User: The target is a MoaD/ThiS family protein from Methanotrichaceae: MRALKIRIRADGLVTERTVDLDRDLTYDQLFMLLNINPETVVALLEGHPVPADDLVEAKDLEIVRVVSSG

The starting antibody Fv is: VH: EVQLVESGGGLVQPGGSLRLSCAASGFTFSDYAMNWVRQAPGKGLEWVGEIQPKRLGSTTHYAESVKGRFTISRDDSKNSLYLQMNSLKTEDTAVYYCARTETGTIVNVEIPTGLDPWGQGTTVTVSS VL: DIVMTQTPLSLSVTPGQPASISCKSSQSLLDFFGVQMLNWVLQKPGQSPQRLIYEASKRASGVPDRFSGSGSGTDFTLKISRVEAEDVGVYYCMQDSTLPTFGQGTKLEIK

Predicted complex (target, then binder):
């Protein structure tokens, strides 16, 4: 089991939490585990978007809610 | 039996330095984030900073009022938390408590559930 | 920083009567996972602080059921259904949605 630090930036607030992972997951699978709609967020590693089907290998990541502006 | 015991408080002049210690027992210290909280005489509680567990990189965060002057560290082999205080000011005069971040879990995510337990406190007086 | 404002700052209660303390935050304490990141802490005279309520409404272990917390978003309340002599002290709300901040405290006295 490994610890993953997540920073979720949404709704003008930053939420920082820890997720314990017991298996390898893609970013899509991570979002589903966290009950996050993957169409509403993007994962960033060191500020760079990552493909949703990449394996999560980092120790920390940022998740940013994507909002259509009108 | 979960206990936190602070030590190292004392009288120091403005501009001086002091190092506080917090000895932990009765729980797996290395699993928990740890905090310093202070209380100036006759005043309320003020959070000073935290240090996260080693599995999260031992990352520290500080209140703006102490950033750059205070450094939090931990030694998991000694079950000990430390606060190095430099460039002390009279407004740093307070009782300093160490406190453990208690945690819960929701949707595979660790969620902080307050500070528990708290130590007995150690007094720092910054006066000329 | 999230500013936490408590009212009243002092409260004098006849034993056996209820008490109510309000805590308001400068922004919502609801986190991404639906948790209200609000805690209540009690500091009895001459003692260290102790955890009382977490997640706005959950009692810490050993806390009597006469203590109850409620609220959401920016408005939170701690209630004591029947105040006892052992309840005297200073009550603080604390948010841990961001870097923790405390309210000013509410001193509870028996009259």

What is the site like?

Reply: It centres on the target's strands, where charged Lys5, Glu16, Arg17 and Asp20 mix with Ile8, Leu13 and Thr18, and extends to its helical Leu33 and Leu34. Numbering is sequential along each chain. All structures and effects here are computed, not measured, and come from comparing predicted interfaces.

User: Call the best design so far the reference. What does VH P112I do?

Reply: It is predicted to diminish binding, so the start remains the reference. Neither version of this CDR-H3 loop yields a reliable pose, so contacts cannot explain the drop.

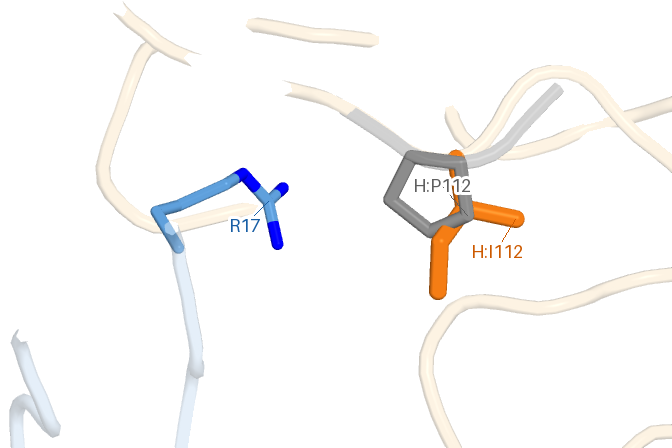
VH P112I is shown near target Arg17, with the old side chain gray, the new one orange and the target's residues blue. Here and below, any dashes link polar atoms that lie close in one sampled model; the description keeps to bonds found in a majority of the models.

User: And VH E110I, in the same loop?

Reply: The modelled interaction gets much stronger, and this becomes the reference. A defined pose appears, with VH Ile110 resting against target Thr18 and their backbones hydrogen bonded. Isoleucine suits such strand-like pairing, and removing glutamate may also relieve repulsion from target Asp20.

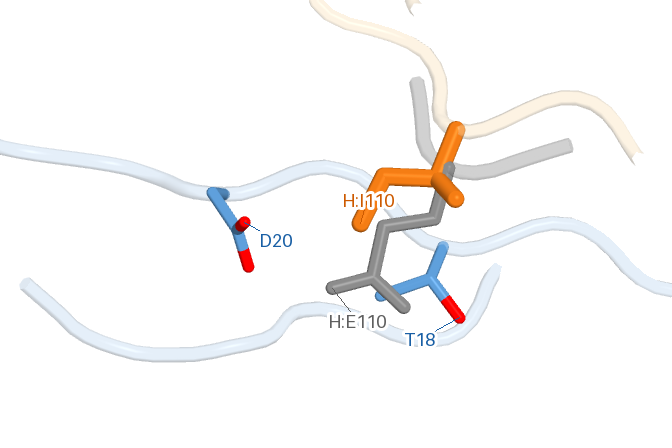
VH E110I is shown with target Thr18 and Asp20.

User: What about VL T98D in CDR-L3?

Reply: That replacement is predicted to be very damaging and is dropped. Threonine grazes target Leu13 and Thr15, whereas aspartate keeps no lasting contact, and hydrogen bonds to target Lys5, Glu16 and Arg17 disappear elsewhere. A charge probably sits poorly beside the leucine.

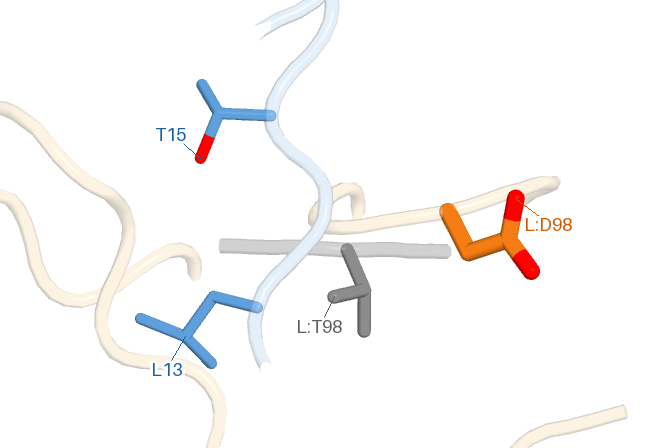
VL T98D is shown with target Leu13 and Thr15.

User: Suppose VH I110L comes with VL M37F/T98S?

Reply: By the model, this variant is far less likely to bind, so the reference stays. The original residues hold target Thr18 and brush its Arg17, Leu13 and Thr15. The variant has no dependable pose, and no single replacement can be blamed.

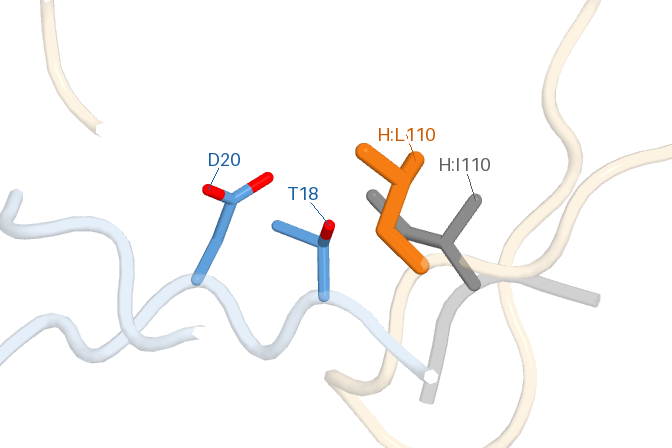
VH I110L is shown with target Thr18 and Asp20.

User: How does VH T59D in CDR-H2 fare?

Reply: It is predicted to be tolerated, with no clear gain, and is not kept. A hydrogen bond to target Lys5 becomes a salt bridge, and VH Asn108 gains a hydrogen bond to target Leu33. The cost of stripping water from aspartate may offset these additions.

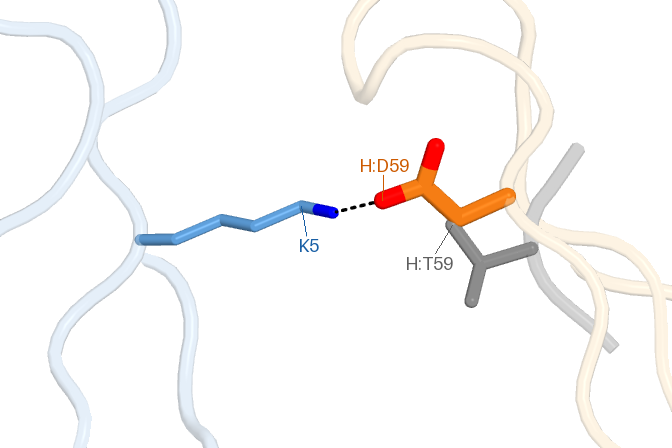
VH T59D is shown with target Lys5.

User: And VH R55K with VL S28D/D31G?

Reply: The modelled interaction gets much weaker, and the reference holds. Beforehand, VH Arg55 in CDR-H2 forms a salt bridge with target Asp20. In CDR-L1, VL Asp31 forms another with target Arg17, while VL Ser28 skims target Leu13. Afterwards no pose is trustworthy. Disturbing both charge pairs is a plausible cause, though the effects cannot be separated.

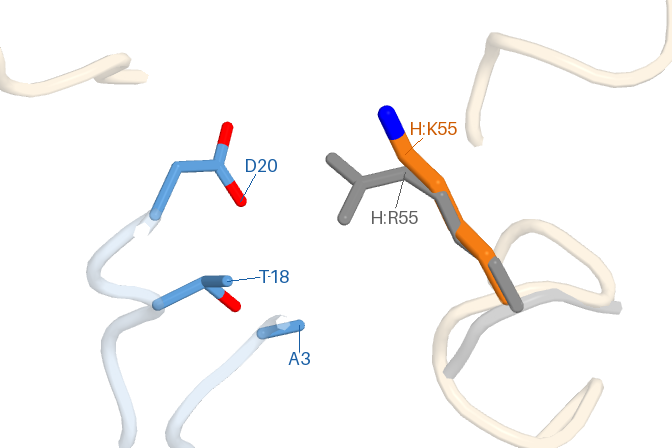
VH R55K is laid onto the earlier pose beside target Ala3, Thr18 and Asp20.

User: What happens with VH P112G?

Reply: This variant is predicted to bind far more weakly and is set aside. Proline lies against target Arg17, while glycine leaves the antibody without a settled pose. Losing the ring may both remove packing and loosen CDR-H3.

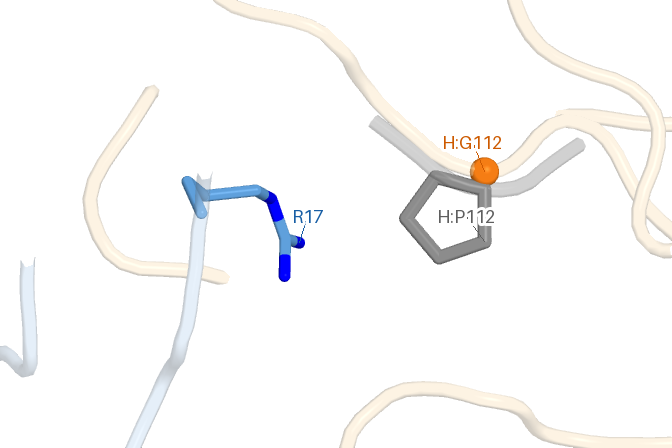
VH P112G is shown with target Arg17.

User: And VH V107N?

Reply: It is predicted to boost binding and joins the reference. Asparagine sits against target Leu34 and Asn35, as valine does, so the difference may lie with its CDR-H3 neighbours. VH Asn108 gains a hydrogen bond to the backbone of target Leu33, and VH Val109 reaches target Leu34, suggesting a closer fit along the helix.

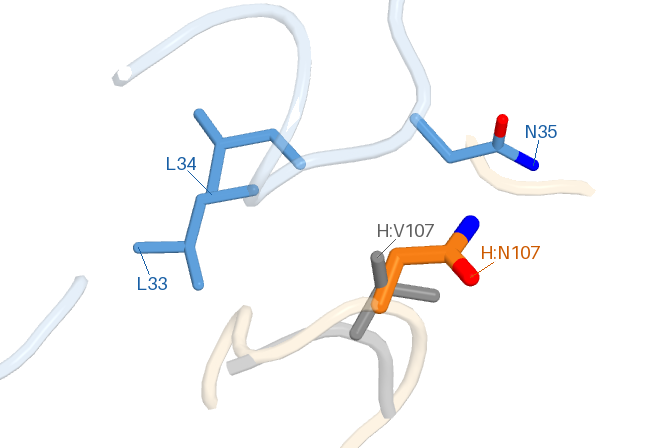
VH V107N is shown with target Leu33, Leu34 and Asn35.

User: What about a step combining VH A33W/G57S and VL S97L?

Reply: Together they are predicted to be advantageous, and all three are carried forward. In CDR-H1, VH Trp33 reaches target Thr18, where alanine makes no contact. VL Leu97 trades a backbone hydrogen bond with target Arg17 for packing against target Leu13 and Thr15. VH position 57 stays out of contact.

Elsewhere, VH Leu56 meets target Ala3 but loses a hydrogen bond to target Lys5, and some packing against target Arg17 and Ile6 fades. The added nonpolar contact may outweigh these losses, but no replacement earns the credit alone.

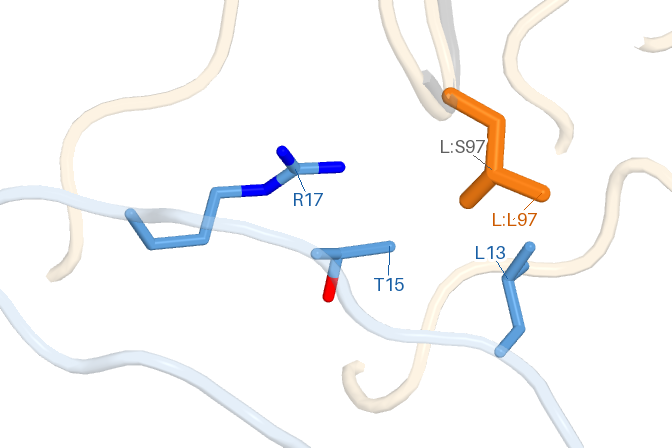
VL S97L is shown with target Leu13, Thr15 and Arg17.

User: How does VH P112Y compare?

Reply: It is predicted to diminish binding sharply, so proline stays. Proline now only brushes target Arg17, whereas tyrosine meets target Thr18 and hydrogen bonds to target Asp20. CDR-H3 gains helix contacts, but VH Gln52 and Thr59 lose their hydrogen bonds to the target's Lys5 and Glu16 patch. The bulky ring seems to draw CDR-H2 out of place.

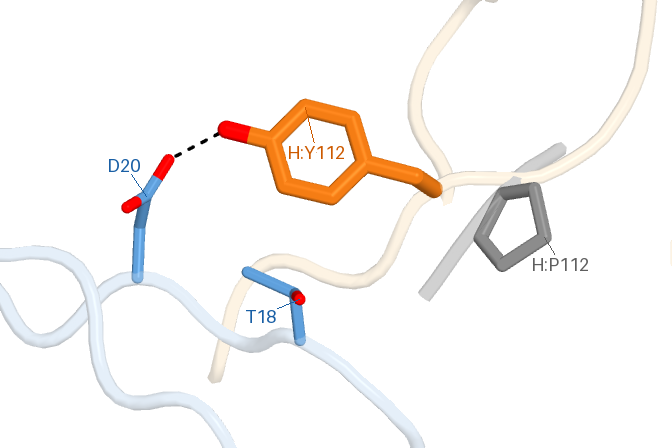
VH P112Y is shown with target Thr18 and Asp20, the old binder laid onto the new pose.

User: And VH W33L with VL D31L/F32E?

Reply: The model makes binding far less likely, and the reference is unchanged. The original residues supply packing against target Thr18, the salt bridge to target Arg17, and a phenyl ring lying on target Ile8, Ile36, Val41 and Arg65. No convincing pose survives. Glutamate probably suits that largely nonpolar patch poorly, although all three replacements may contribute.

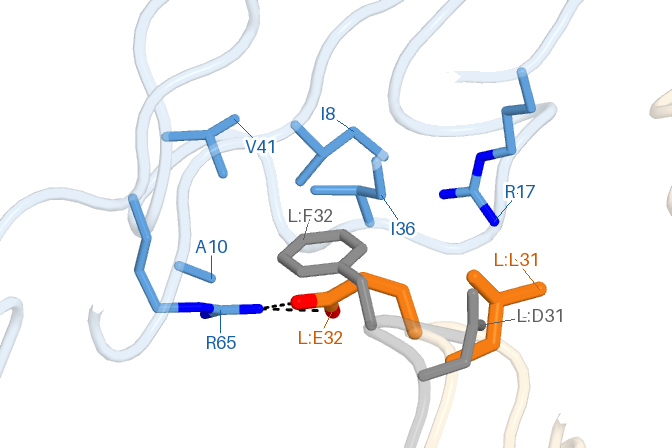
VL D31L/F32E is shown with target Ile8, Arg17, Ile36, Val41 and Arg65.

User: What does VH V109E do?

Reply: The modelled interaction becomes much weaker, so valine is retained. Valine nestles against target Arg17 and Leu34. Glutamate forms a salt bridge with the arginine but gives up the leucine, suggesting that nonpolar fit matters more here than charge pairing.

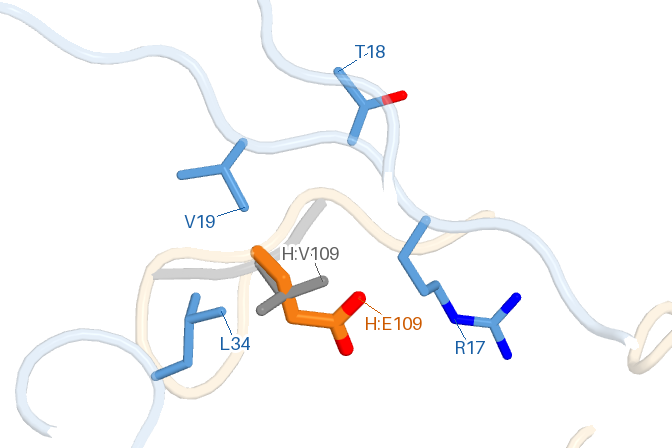
VH V109E is shown with target Arg17, Thr18, Val19 and Leu34.

User: And VH I110Y?

Reply: This variant is predicted to bind more weakly and is not kept. Tyrosine preserves both interactions with target Thr18 and adds packing and a hydrogen bond to target Asp20, but VH Arg55 loses contact with target Ala3. The larger ring may crowd that arginine.

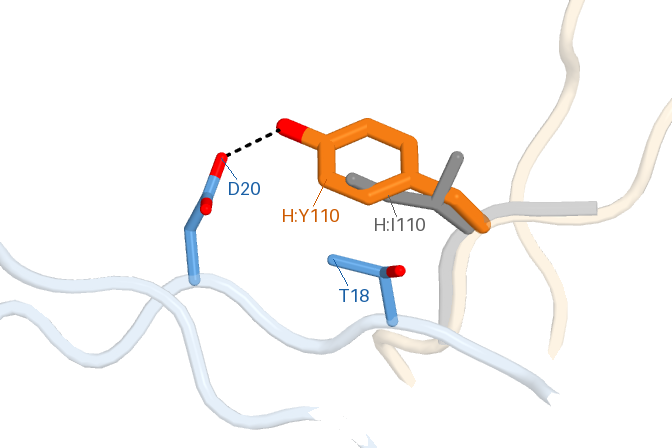
VH I110Y is shown with target Thr18 and Asp20.

User: What about VH Q52H/R55Q/I110L?

Reply: The set is predicted to be very damaging and is discarded. VH His52 lacks glutamine's hydrogen bonds to target Lys5 and Glu16, and VH Gln55 lacks the salt bridge to target Asp20. VH Leu110 still pairs with target Thr18, while VH Asn108 switches its bonding from target Leu33 to Asp20. The CDR-H2 losses are a likely cause, but are not isolated.

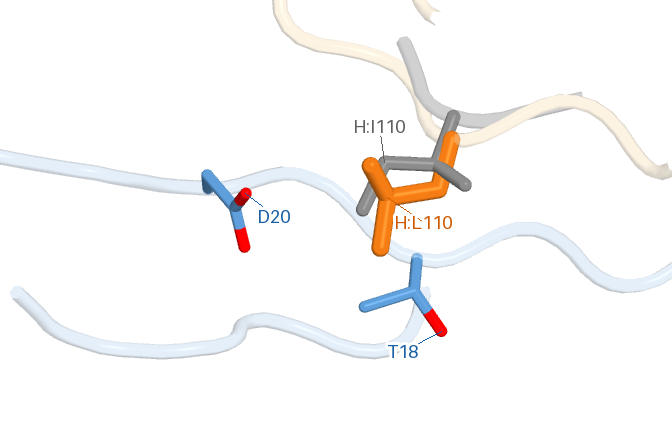
VH I110L is shown beside target Thr18 and Asp20.

User: And VH D116G?

Reply: Predicted binding is essentially unchanged, and the reference stands. Neither residue at this CDR-H3 position has a lasting contact with the target, which may explain the indifference.

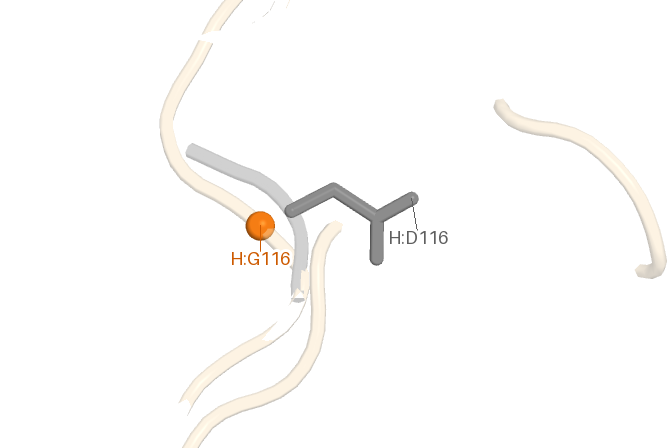
VH D116G is shown with no target residue near enough to draw.

User: How does VH N108P with VL F32L/F33Y fare?

Reply: It is predicted to bind much more weakly, so none is adopted. VH Pro108 touches target Val19 and Leu33 but cannot donate asparagine's hydrogen bond. VL Leu32 keeps only target Ile8, and VL Tyr33 makes glancing contacts where phenylalanine presses against target Ile8 and Ile36. CDR-H3 also loses packing against target Leu34 and Asn35, so either loop could be responsible.

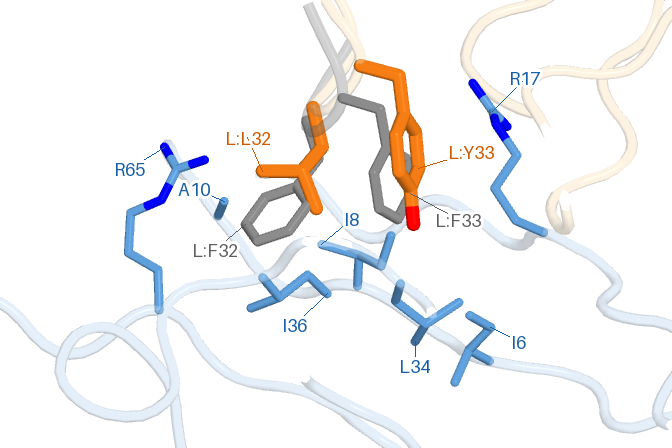
VL F32L/F33Y is shown with target Ile6, Ile8, Arg17, Leu34, Ile36 and Arg65.

User: And VH P112W?

Reply: The modelled interaction gets far weaker, and proline remains. In place of a light touch on target Arg17, tryptophan meets target Met1 and hydrogen bonds to target Asp20. The pose shifts, adding helix contacts but breaking the bonds from VH Gln52 to target Lys5 and Glu16. As with tyrosine, bulk appears to displace CDR-H2.

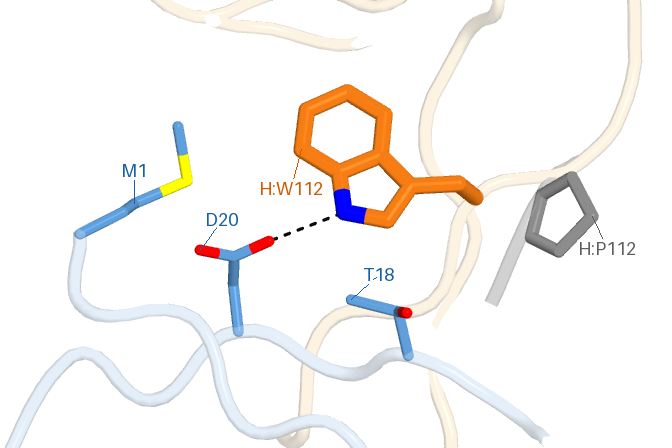
VH P112W is shown with target Met1, Thr18 and Asp20, the old binder laid onto the new pose.

User: Which design ranks highest overall?

Reply: The one carrying VH A33W/G57S/V107N/E110I and VL S97L, which has a confidently modelled interface and is predicted to bind far more tightly than the start: VH: EVQLVESGGGLVQPGGSLRLSCAASGFTFSDYWMNWVRQAPGKGLEWVGEIQPKRLSSTTHYAESVKGRFTISRDDSKNSLYLQMNSLKTEDTAVYYCARTETGTINNVIIPTGLDPWGQGTTVTVSS VL: DIVMTQTPLSLSVTPGQPASISCKSSQSLLDFFGVQMLNWVLQKPGQSPQRLIYEASKRASGVPDRFSGSGSGTDFTLKISRVEAEDVGVYYCMQDLTLPTFGQGTKLEIK

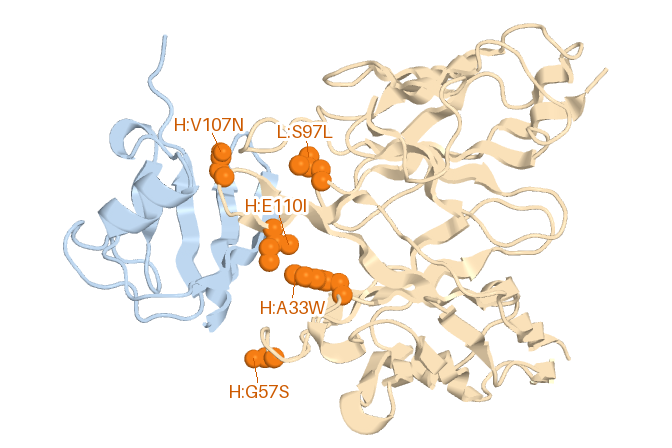
The whole complex shows the target in pale blue, the binder in pale orange and side chains differing from the start as orange spheres.

User: What does this target want from a binder?

Reply: The predictions favor a CDR-H3 that pairs with the strand at target Thr18, where VH Ile110 does better than glutamate or tyrosine. Nonpolar VH Val109 and the amides of VH Asn107 and Asn108 fit along the target's helix, and VH Pro112 outranks every alternative tried.

Around that loop, they favor hydrogen bonding from VH Gln52 to target Lys5 and Glu16, threonine or aspartate at VH position 59, and two salt bridges: VH Arg55 to target Asp20 and VL Asp31 to target Arg17. Aromatic VL Phe32 and Phe33 cover target Ile8 and Ile36, while VH Trp33 and VL Leu97 add packing. Most of these surrounding preferences rest on combined replacements, so they are less certain.

The predictions argue against acidic residues at VH positions 109 and 110 or VL position 98, and against large rings that gain local contacts at the expense of those made by CDR-H2.